# Reading an antibody interface with a MafI family immunity protein

The target, a MafI family immunity protein from Pseudomonadota, or possibly one domain of it: MSNFDVIESLFSELAIAAGSELSESERAEIQSFIDVGEYGVALETAVDIYAEEKKIPSAEVVTLIEKLALEMSMEPESVLRRFAA

The starting antibody Fv: VH: DVQLQESGPSLVKPSQTLSLTCSVTGDSVDSDFWSWIRKFPGNRLEYMGYVFNDNFEYYNPSLKSRISITRDTSKNQYYLDLNSVTTEDTATYYCANYSGRYWGQGTLVTVSA VL: DIVLTQSPATLSVTPGNSVSLSCRASQSVDIMLHWYQQKSHESPRLLIKYAKTRVSGIPSRFSGSGSGTDFTLSINSVETEDFGMYFCQQHDALDHTFGGGTKLEIK

This is the structural model for those sequences.
Amino acid sequence: MSNFDVIESLFSELAIAAGSELSESERAEIQSFIDVGEYGVALETAVDIYAEEKKIPSAEVVTLIEKLALEMSMEPESVLRRFAA
Amino acid sequence: DVQLQESGPSLVKPSQTLSLTCSVTGDSVDSDFWSWIRKFPGNRLEYMGYVFNDNFEYYNPSLKSRISITRDTSKNQYYLDLNSVTTEDTATYYCANYSGRYWGQGTLVTVSA
Amino acid sequence: DIVLTQSPATLSVTPGNSVSLSCRASQSVDIMLHWYQQKSHESPRLLIKYAKTRVSGIPSRFSGSGSGTDFTLSINSVETEDFGMYFCQQHDALDHTFGGGTKLEIK
């Protein structure tokens, strides 16, 4: 099982958990980075959208962001602090 | 270095509201998720909830109708309000950041007539 | 609701020996499992985050392993300052729960 398969599976779960919290255009923006393998940018974009649009993430969304950060060897605390940007 | 410190009453009467303050130094209260945890007699820990930027919070479902966690960025503090307390709410209350890296010293609150 | 069951409830060990503490979840928590130490009259101290990542400043004799439902905290060559309570905690998705704890005491 490749690391990329795990990351893409987690992004799929994130899309489901986010549901209507993200608009179609916001989901498409995140997906466009996933499609080209820019996974770190995709994750940061997702968090930045929540922060900029003052959206409230569910606990499931927060947990999936932590898991994605770990799979990418990013520090989860650093990624989560972007919510406050 | 980040430091957390709980303050508030040590004795609360049944049916009243338990109100606690966590003072944060070394970090901004609007830069993290901030939690309350309590430890009952007998060493049982319970996660009560957290507050995130502005109006987002998570509450333990067992407390959902009674709990409120809020913050004040100008004072760099966050707060616990637990309504309608009973003797079963007697515990040591801790504030902590979301990751559990930083904890306050804990404050014992006794609920007694 | 995710229940964390820690075993044994009490573990007696002679300093210098190694021990393993178990935490089992009622359903998968992936790697969202953390280990805390709490000594008498102290606040909890985070030892291991995300099942196996040792927190900065924690001695290398502490290590964590596992994923899903079965997790272990290992302490190689227990030292006298290690005696106290150990709790596992999970925060996968919908709830945050603690295990009941393992007391590590001198034999």

The site is mostly helical, mixing nonpolar target residues such as V62, L70 and F83 with charged ones such as E66, K67 and R81; loops contribute I56, P57 and E75. Numbering runs sequentially along each chain, without an antibody numbering scheme. All structures and outcomes here are computed predictions, not laboratory measurements. Each candidate is compared with the working design, the best so far.

## Heavy-chain Y50S with light-chain D30A and D92W

Q: What follows from heavy-chain Y to S at position 50, with light-chain D to A at position 30 and D to W at position 92?

A: The candidate ranks far worse and cannot be placed reliably on the target. Both aspartates originally form salt bridges with target K67, while the tyrosine only grazes target A59 and V62. Losing the charge pairing is a plausible cause, but no single replacement can be blamed.

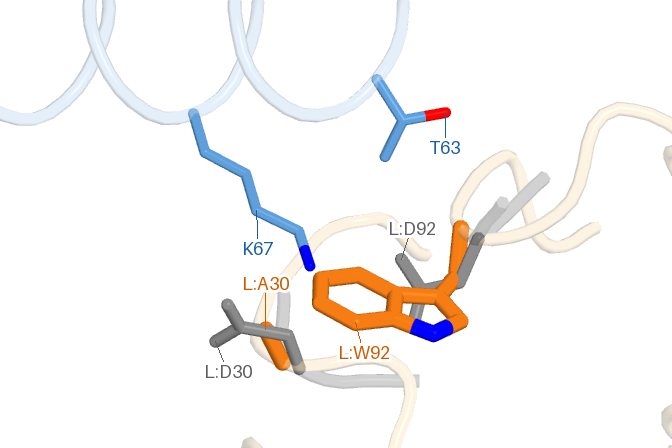
Light-chain D92W and D30A, overlaid on the earlier pose near target T63 and K67, with old side chains gray, new ones orange and target residues blue. These views use one predicted model apiece and draw its polar contacts as dashes; only those that persist from model to model count as bonds in the text.

## Heavy-chain N55D

Q: Does heavy-chain N to D at position 55 matter?

A: Predicted binding is essentially unchanged, so the working design stays. This CDR-H2 asparagine has no consistent contact. The similarly sized aspartate rests against target I56, which offers its charge no partner.

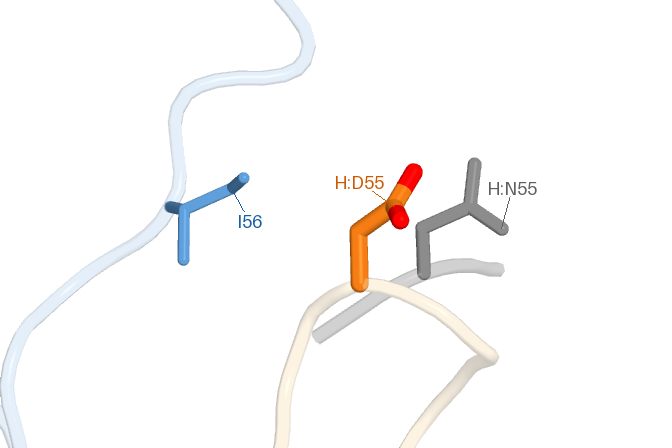
Heavy-chain N55D beside target I56.

## Light-chain Y50L

Q: How does light-chain Y to L at position 50 fare?

A: It is expected to reduce affinity sharply, and no dependable binding pose emerges. The CDR-L2 tyrosine hydrogen-bonds to target E66 and lies against L70 and P76. Leucine remains nonpolar but lacks the hydroxyl and flat ring, suggesting that hydrophobicity alone is insufficient.

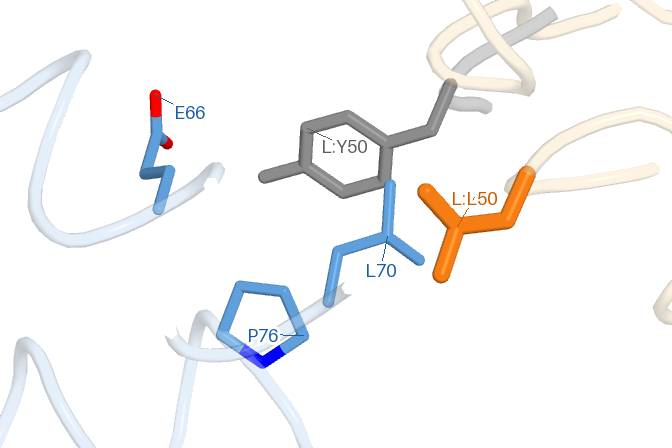
Light-chain Y50L with target E66, L70 and P76.

## Heavy-chain S31G and F33S with light-chain Y50D

Q: What about heavy-chain S to G at position 31 and F to S at position 33, plus light-chain Y to D at position 50?

A: These are predicted to diminish binding greatly, leaving the pose uncertain. Heavy-chain S31 originally makes a backbone hydrogen bond with target R81, and F33 covers target V62 and F83. The candidate removes two interface rings and would put a negative charge near target E66; their separate costs are unknown.

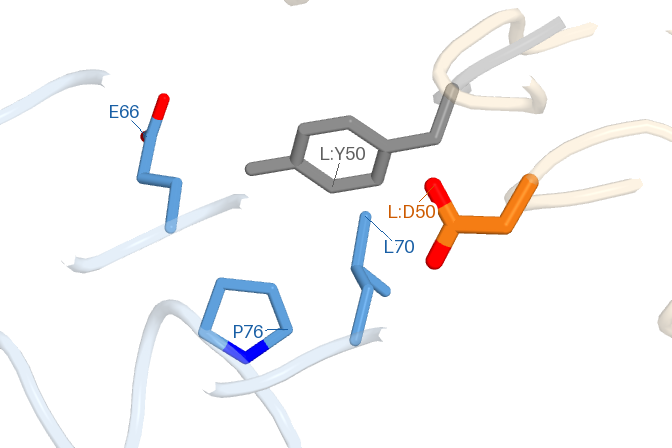
Light-chain Y50D with target E66, L70 and P76.

## Heavy-chain S31L

Q: What does heavy-chain S to L at position 31 do?

A: The ranking holds about level, and the replacement is not kept. In CDR-H1, the backbone hydrogen bond to target R81 gives way to leucine packing against that arginine. One contact may compensate for the other.

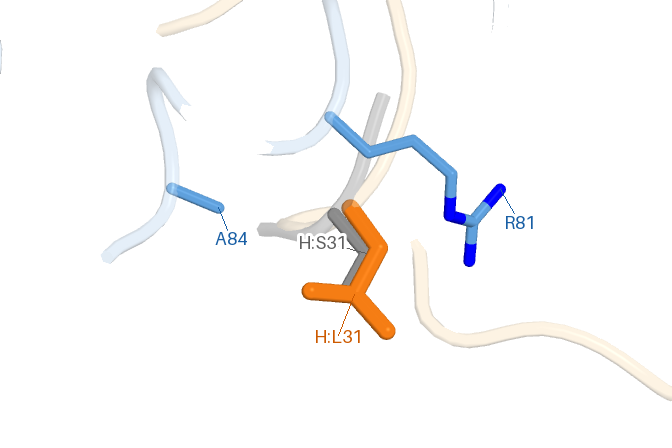
Heavy-chain S31L near target R81 and A84.

## Light-chain Y50N

Q: How does light-chain Y to N at position 50 compare?

A: It ranks worse. Asparagine still meets target L70 but loses tyrosine's contacts with E66 and P76. Light-chain H91 also loses its hydrogen bond to E66, although heavy-chain F56 picks up target A59. A short polar group apparently cannot match tyrosine's reach.

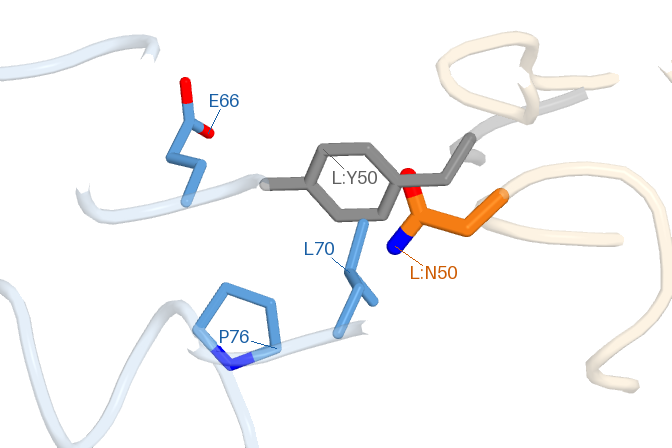
Light-chain Y50N with target E66, L70 and P76.

## Light-chain D92V

Q: What is the effect of light-chain D to V at position 92?

A: This CDR-L3 replacement is expected to reduce affinity. The salt bridge to target K67 disappears, valine merely brushes target T63, and heavy-chain Y98 stops packing against target E66. The position seems to favor a negative charge facing the lysine.

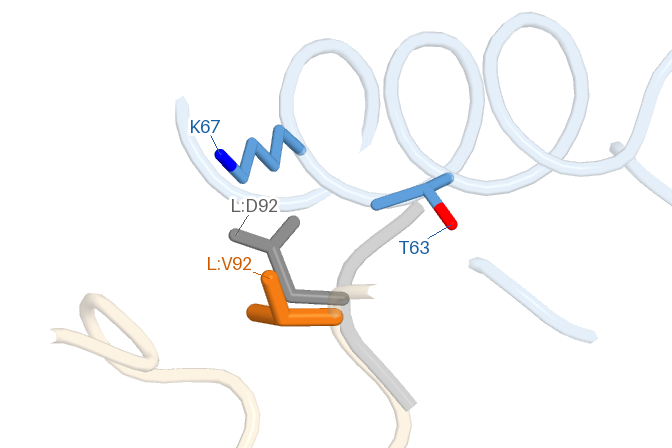
Light-chain D92V near target T63 and K67.

## Heavy-chain N53S with light-chain K49H and Y50I

Q: How does heavy-chain N to S at position 53 combine with light-chain K to H at position 49 and Y to I at position 50?

A: The combination is predicted to diminish binding. Serine skims target I56, where asparagine had no lasting contact. Histidine loses the framework lysine's salt bridge to target E75, and isoleucine retains L70 but not E66 or P76. Nearby packing also shifts. Either light-chain replacement could be responsible.

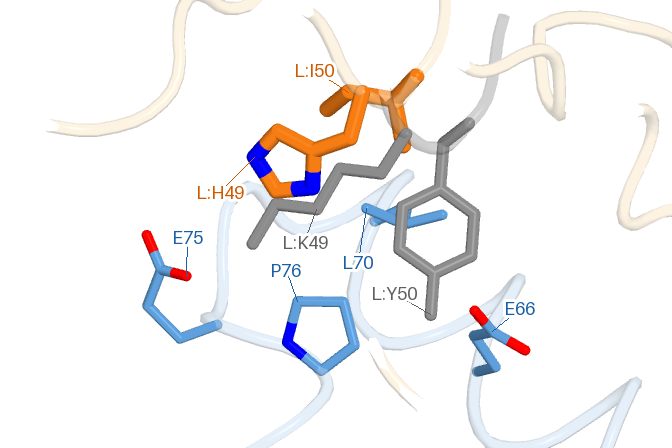
Light-chain Y50I and K49H with target E66, L70, E75 and P76.

## Heavy-chain Y98P

Q: What happens with heavy-chain Y to P at position 98?

A: A worse ranking results. This CDR-H3 tyrosine hydrogen-bonds to target E66 and packs against E66 and L80, whereas proline holds no stable contact and may also constrain the loop. A new hydrogen bond from heavy-chain S31 to target R81 evidently does not compensate.

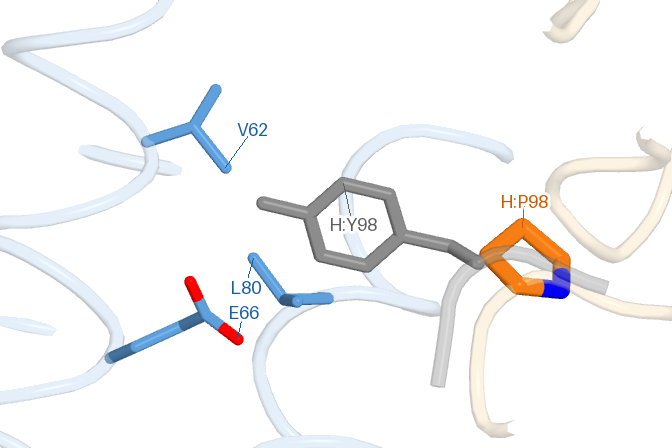
Heavy-chain Y98P with target V62, E66 and L80.

## Light-chain H91R

Q: How does light-chain H to R at position 91 perform?

A: It is predicted to boost binding and enters the working design. The contacts do not explain why: this CDR-L3 histidine packs against and hydrogen-bonds to target E66, while arginine only grazes T63. A positive charge near the acidic E66 might help, but that is conjecture.

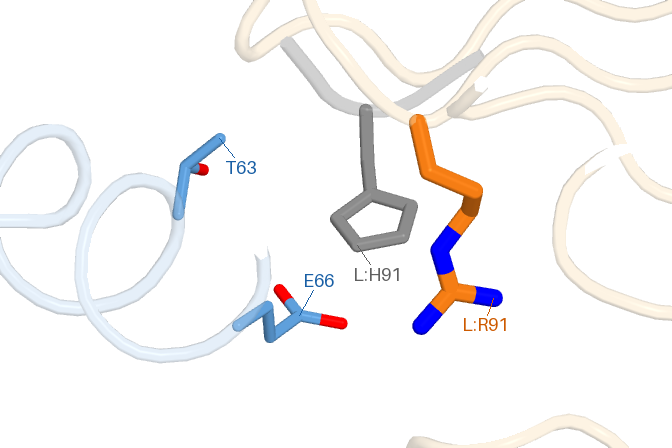
Light-chain H91R near target T63 and E66.

## Light-chain L94G

Q: With R91 in place, what comes of light-chain L to G at position 94?

A: Expected affinity hardly moves, and leucine stays. Its packing against target A59 dwindles to glycine's faint contact with A59 and T63. Salt bridges appear from light-chain K49 to target E77 and from light-chain R91 to target E66, perhaps offsetting the loss.

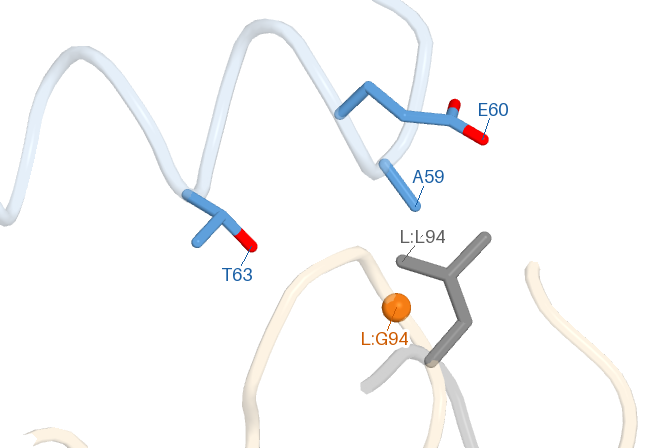
Light-chain L94G near target A59, E60 and T63.

## Heavy-chain F56H

Q: Does heavy-chain F to H at position 56 shift the ranking?

A: It ranks about the same and is set aside. The CDR-H2 phenylalanine rests on target P57; histidine adds I56 and a hydrogen bond to the P57 backbone. Light-chain K49 gains a salt bridge to target E77 while light-chain D30 loses its bridge to K67, so the changes may cancel.

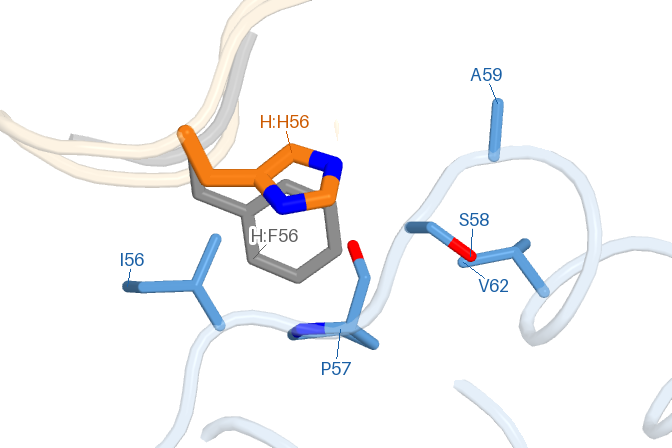
Heavy-chain F56H with target I56, P57, S58, A59 and V62.

## Heavy-chain F56W with light-chain D30V and L94M

Q: What results from heavy-chain F to W at position 56, with light-chain D to V at position 30 and L to M at position 94?

A: Together they are expected to reduce affinity. Tryptophan spreads from target P57 onto I56, V62 and F83, and methionine retains A59. However, valine cannot keep the salt bridge to target K67, and heavy-chain Y98 loses its hydrogen bond to E66. These polar losses may outweigh the added packing, though no replacement is isolated.

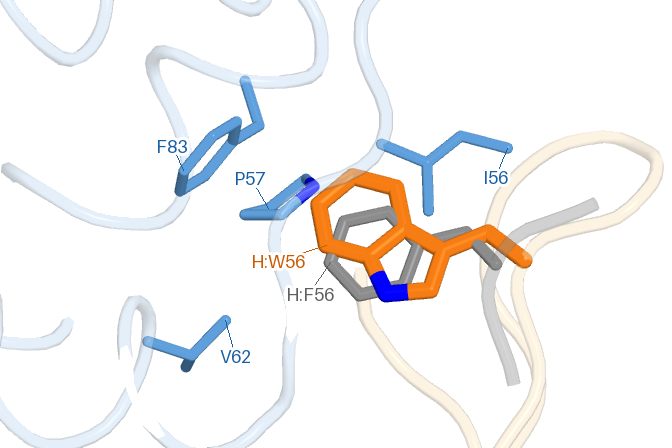
Heavy-chain F56W with target I56, P57, V62 and F83.

## Heavy-chain F56Y

Q: How does heavy-chain F to Y at position 56 fare?

A: Predicted binding stays much the same, so phenylalanine remains. Tyrosine extends beyond target P57 to I56 and S58, and heavy-chain F52 also reaches P57. As with histidine, extra contact along this loop brings no evident advantage.

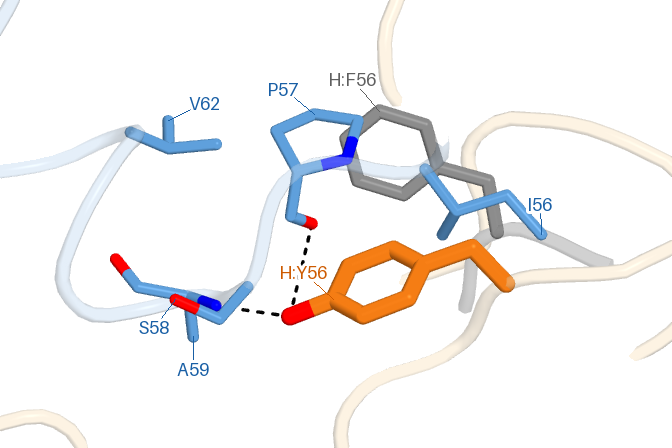
Heavy-chain F56Y with target I56, P57, S58, A59 and V62.

## Light-chain I31K

Q: What does light-chain I to K at position 31 do?

A: It is expected to enhance affinity and joins R91 in the working design. Lysine's hydrocarbon stem preserves this CDR-L1 position's packing on target L70, while its charged tip pairs with E71, the likely source of the gain. Light-chain K49 also bridges to target E77, although light-chain D30 loses its bridge to K67 and sits near the like-charged E71.

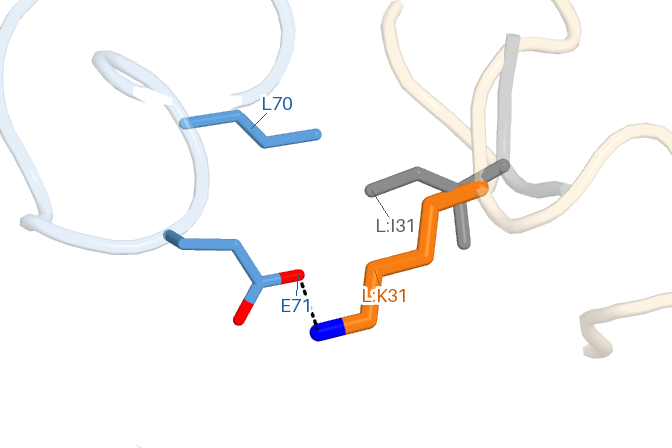
Light-chain I31K with target L70 and E71.

## Heavy-chain D32Q, N55D and F56I

Q: What about heavy-chain D to Q at position 32, N to D at position 55 and F to I at position 56?

A: The candidate ranks roughly level and is not adopted. Position 32 trades a salt bridge with target R81 for packing, and position 55 still meets target I56. Isoleucine keeps target I56 and P57 but loses V62, which phenylalanine reaches in the current working design. This region appears tolerant, though opposing effects could be hidden.

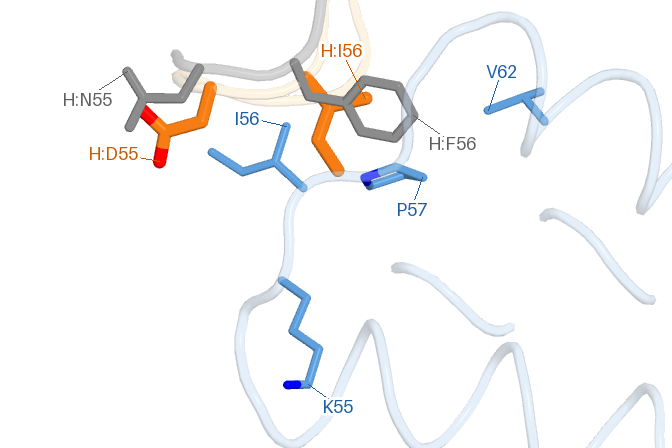
Heavy-chain F56I and N55D with target K55, I56, P57 and V62.

## Heavy-chain D30E and S31N with light-chain L94P

Q: How does heavy-chain D to E at position 30 and S to N at position 31 combine with light-chain L to P at position 94?

A: The set ranks better, and all three replacements are kept. Their contacts scarcely change: position 30 grazes target A84, position 31 keeps its backbone hydrogen bond to R81, and position 94 packs against A59. Heavy-chain F56 gains target F83, while heavy-chain D32 loses its salt bridge to R81. Proline might stiffen CDR-L3, but the cause remains unresolved.

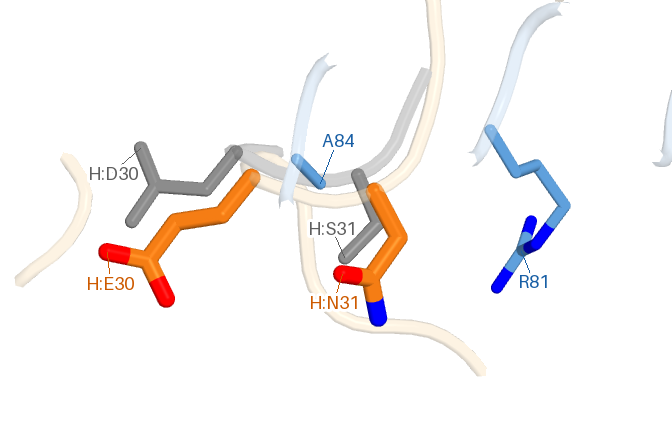
Heavy-chain S31N and D30E near target R81 and A84.

## The resulting design

The best design carries heavy-chain D30E and S31N with light-chain I31K, H91R and L94P. It ranks far better than the start, with a confidently predicted interface.

Its sequence: VH: DVQLQESGPSLVKPSQTLSLTCSVTGDSVENDFWSWIRKFPGNRLEYMGYVFNDNFEYYNPSLKSRISITRDTSKNQYYLDLNSVTTEDTATYYCANYSGRYWGQGTLVTVSA VL: DIVLTQSPATLSVTPGNSVSLSCRASQSVDKMLHWYQQKSHESPRLLIKYAKTRVSGIPSRFSGSGSGTDFTLSINSVETEDFGMYFCQQRDAPDHTFGGGTKLEIK

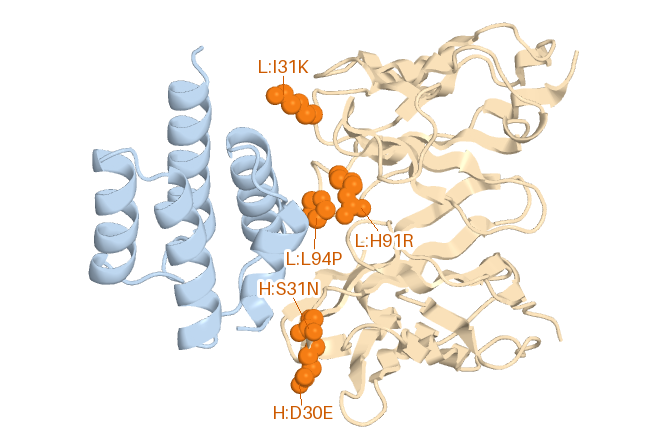
The final complex, with the target pale blue, the binder pale orange and side chains differing from the start as orange spheres.

## What this target wants

The predictions favor tyrosines at light-chain 50 and heavy-chain 98, each hydrogen-bonding to target E66 while covering a nonpolar neighbor, L70 or L80 respectively. Around them, they favor complementary charges: light-chain D92, and probably D30, facing target K67, and light-chain K31 reaching across L70 to E71. Arginine is preferred to histidine at light-chain 91, for unclear reasons.

The modelled interface also pairs light-chain K49 with target E75 and E77, and heavy-chain D27 with R81. Heavy-chain F33, F52 and F56 cover target F83, though position 56 accepts other rings and position 31 is also accommodating.

The predictions argue against replacing either central tyrosine with a smaller residue, removing the acidic partners of target K67, or assuming that more contacts alone make a better design.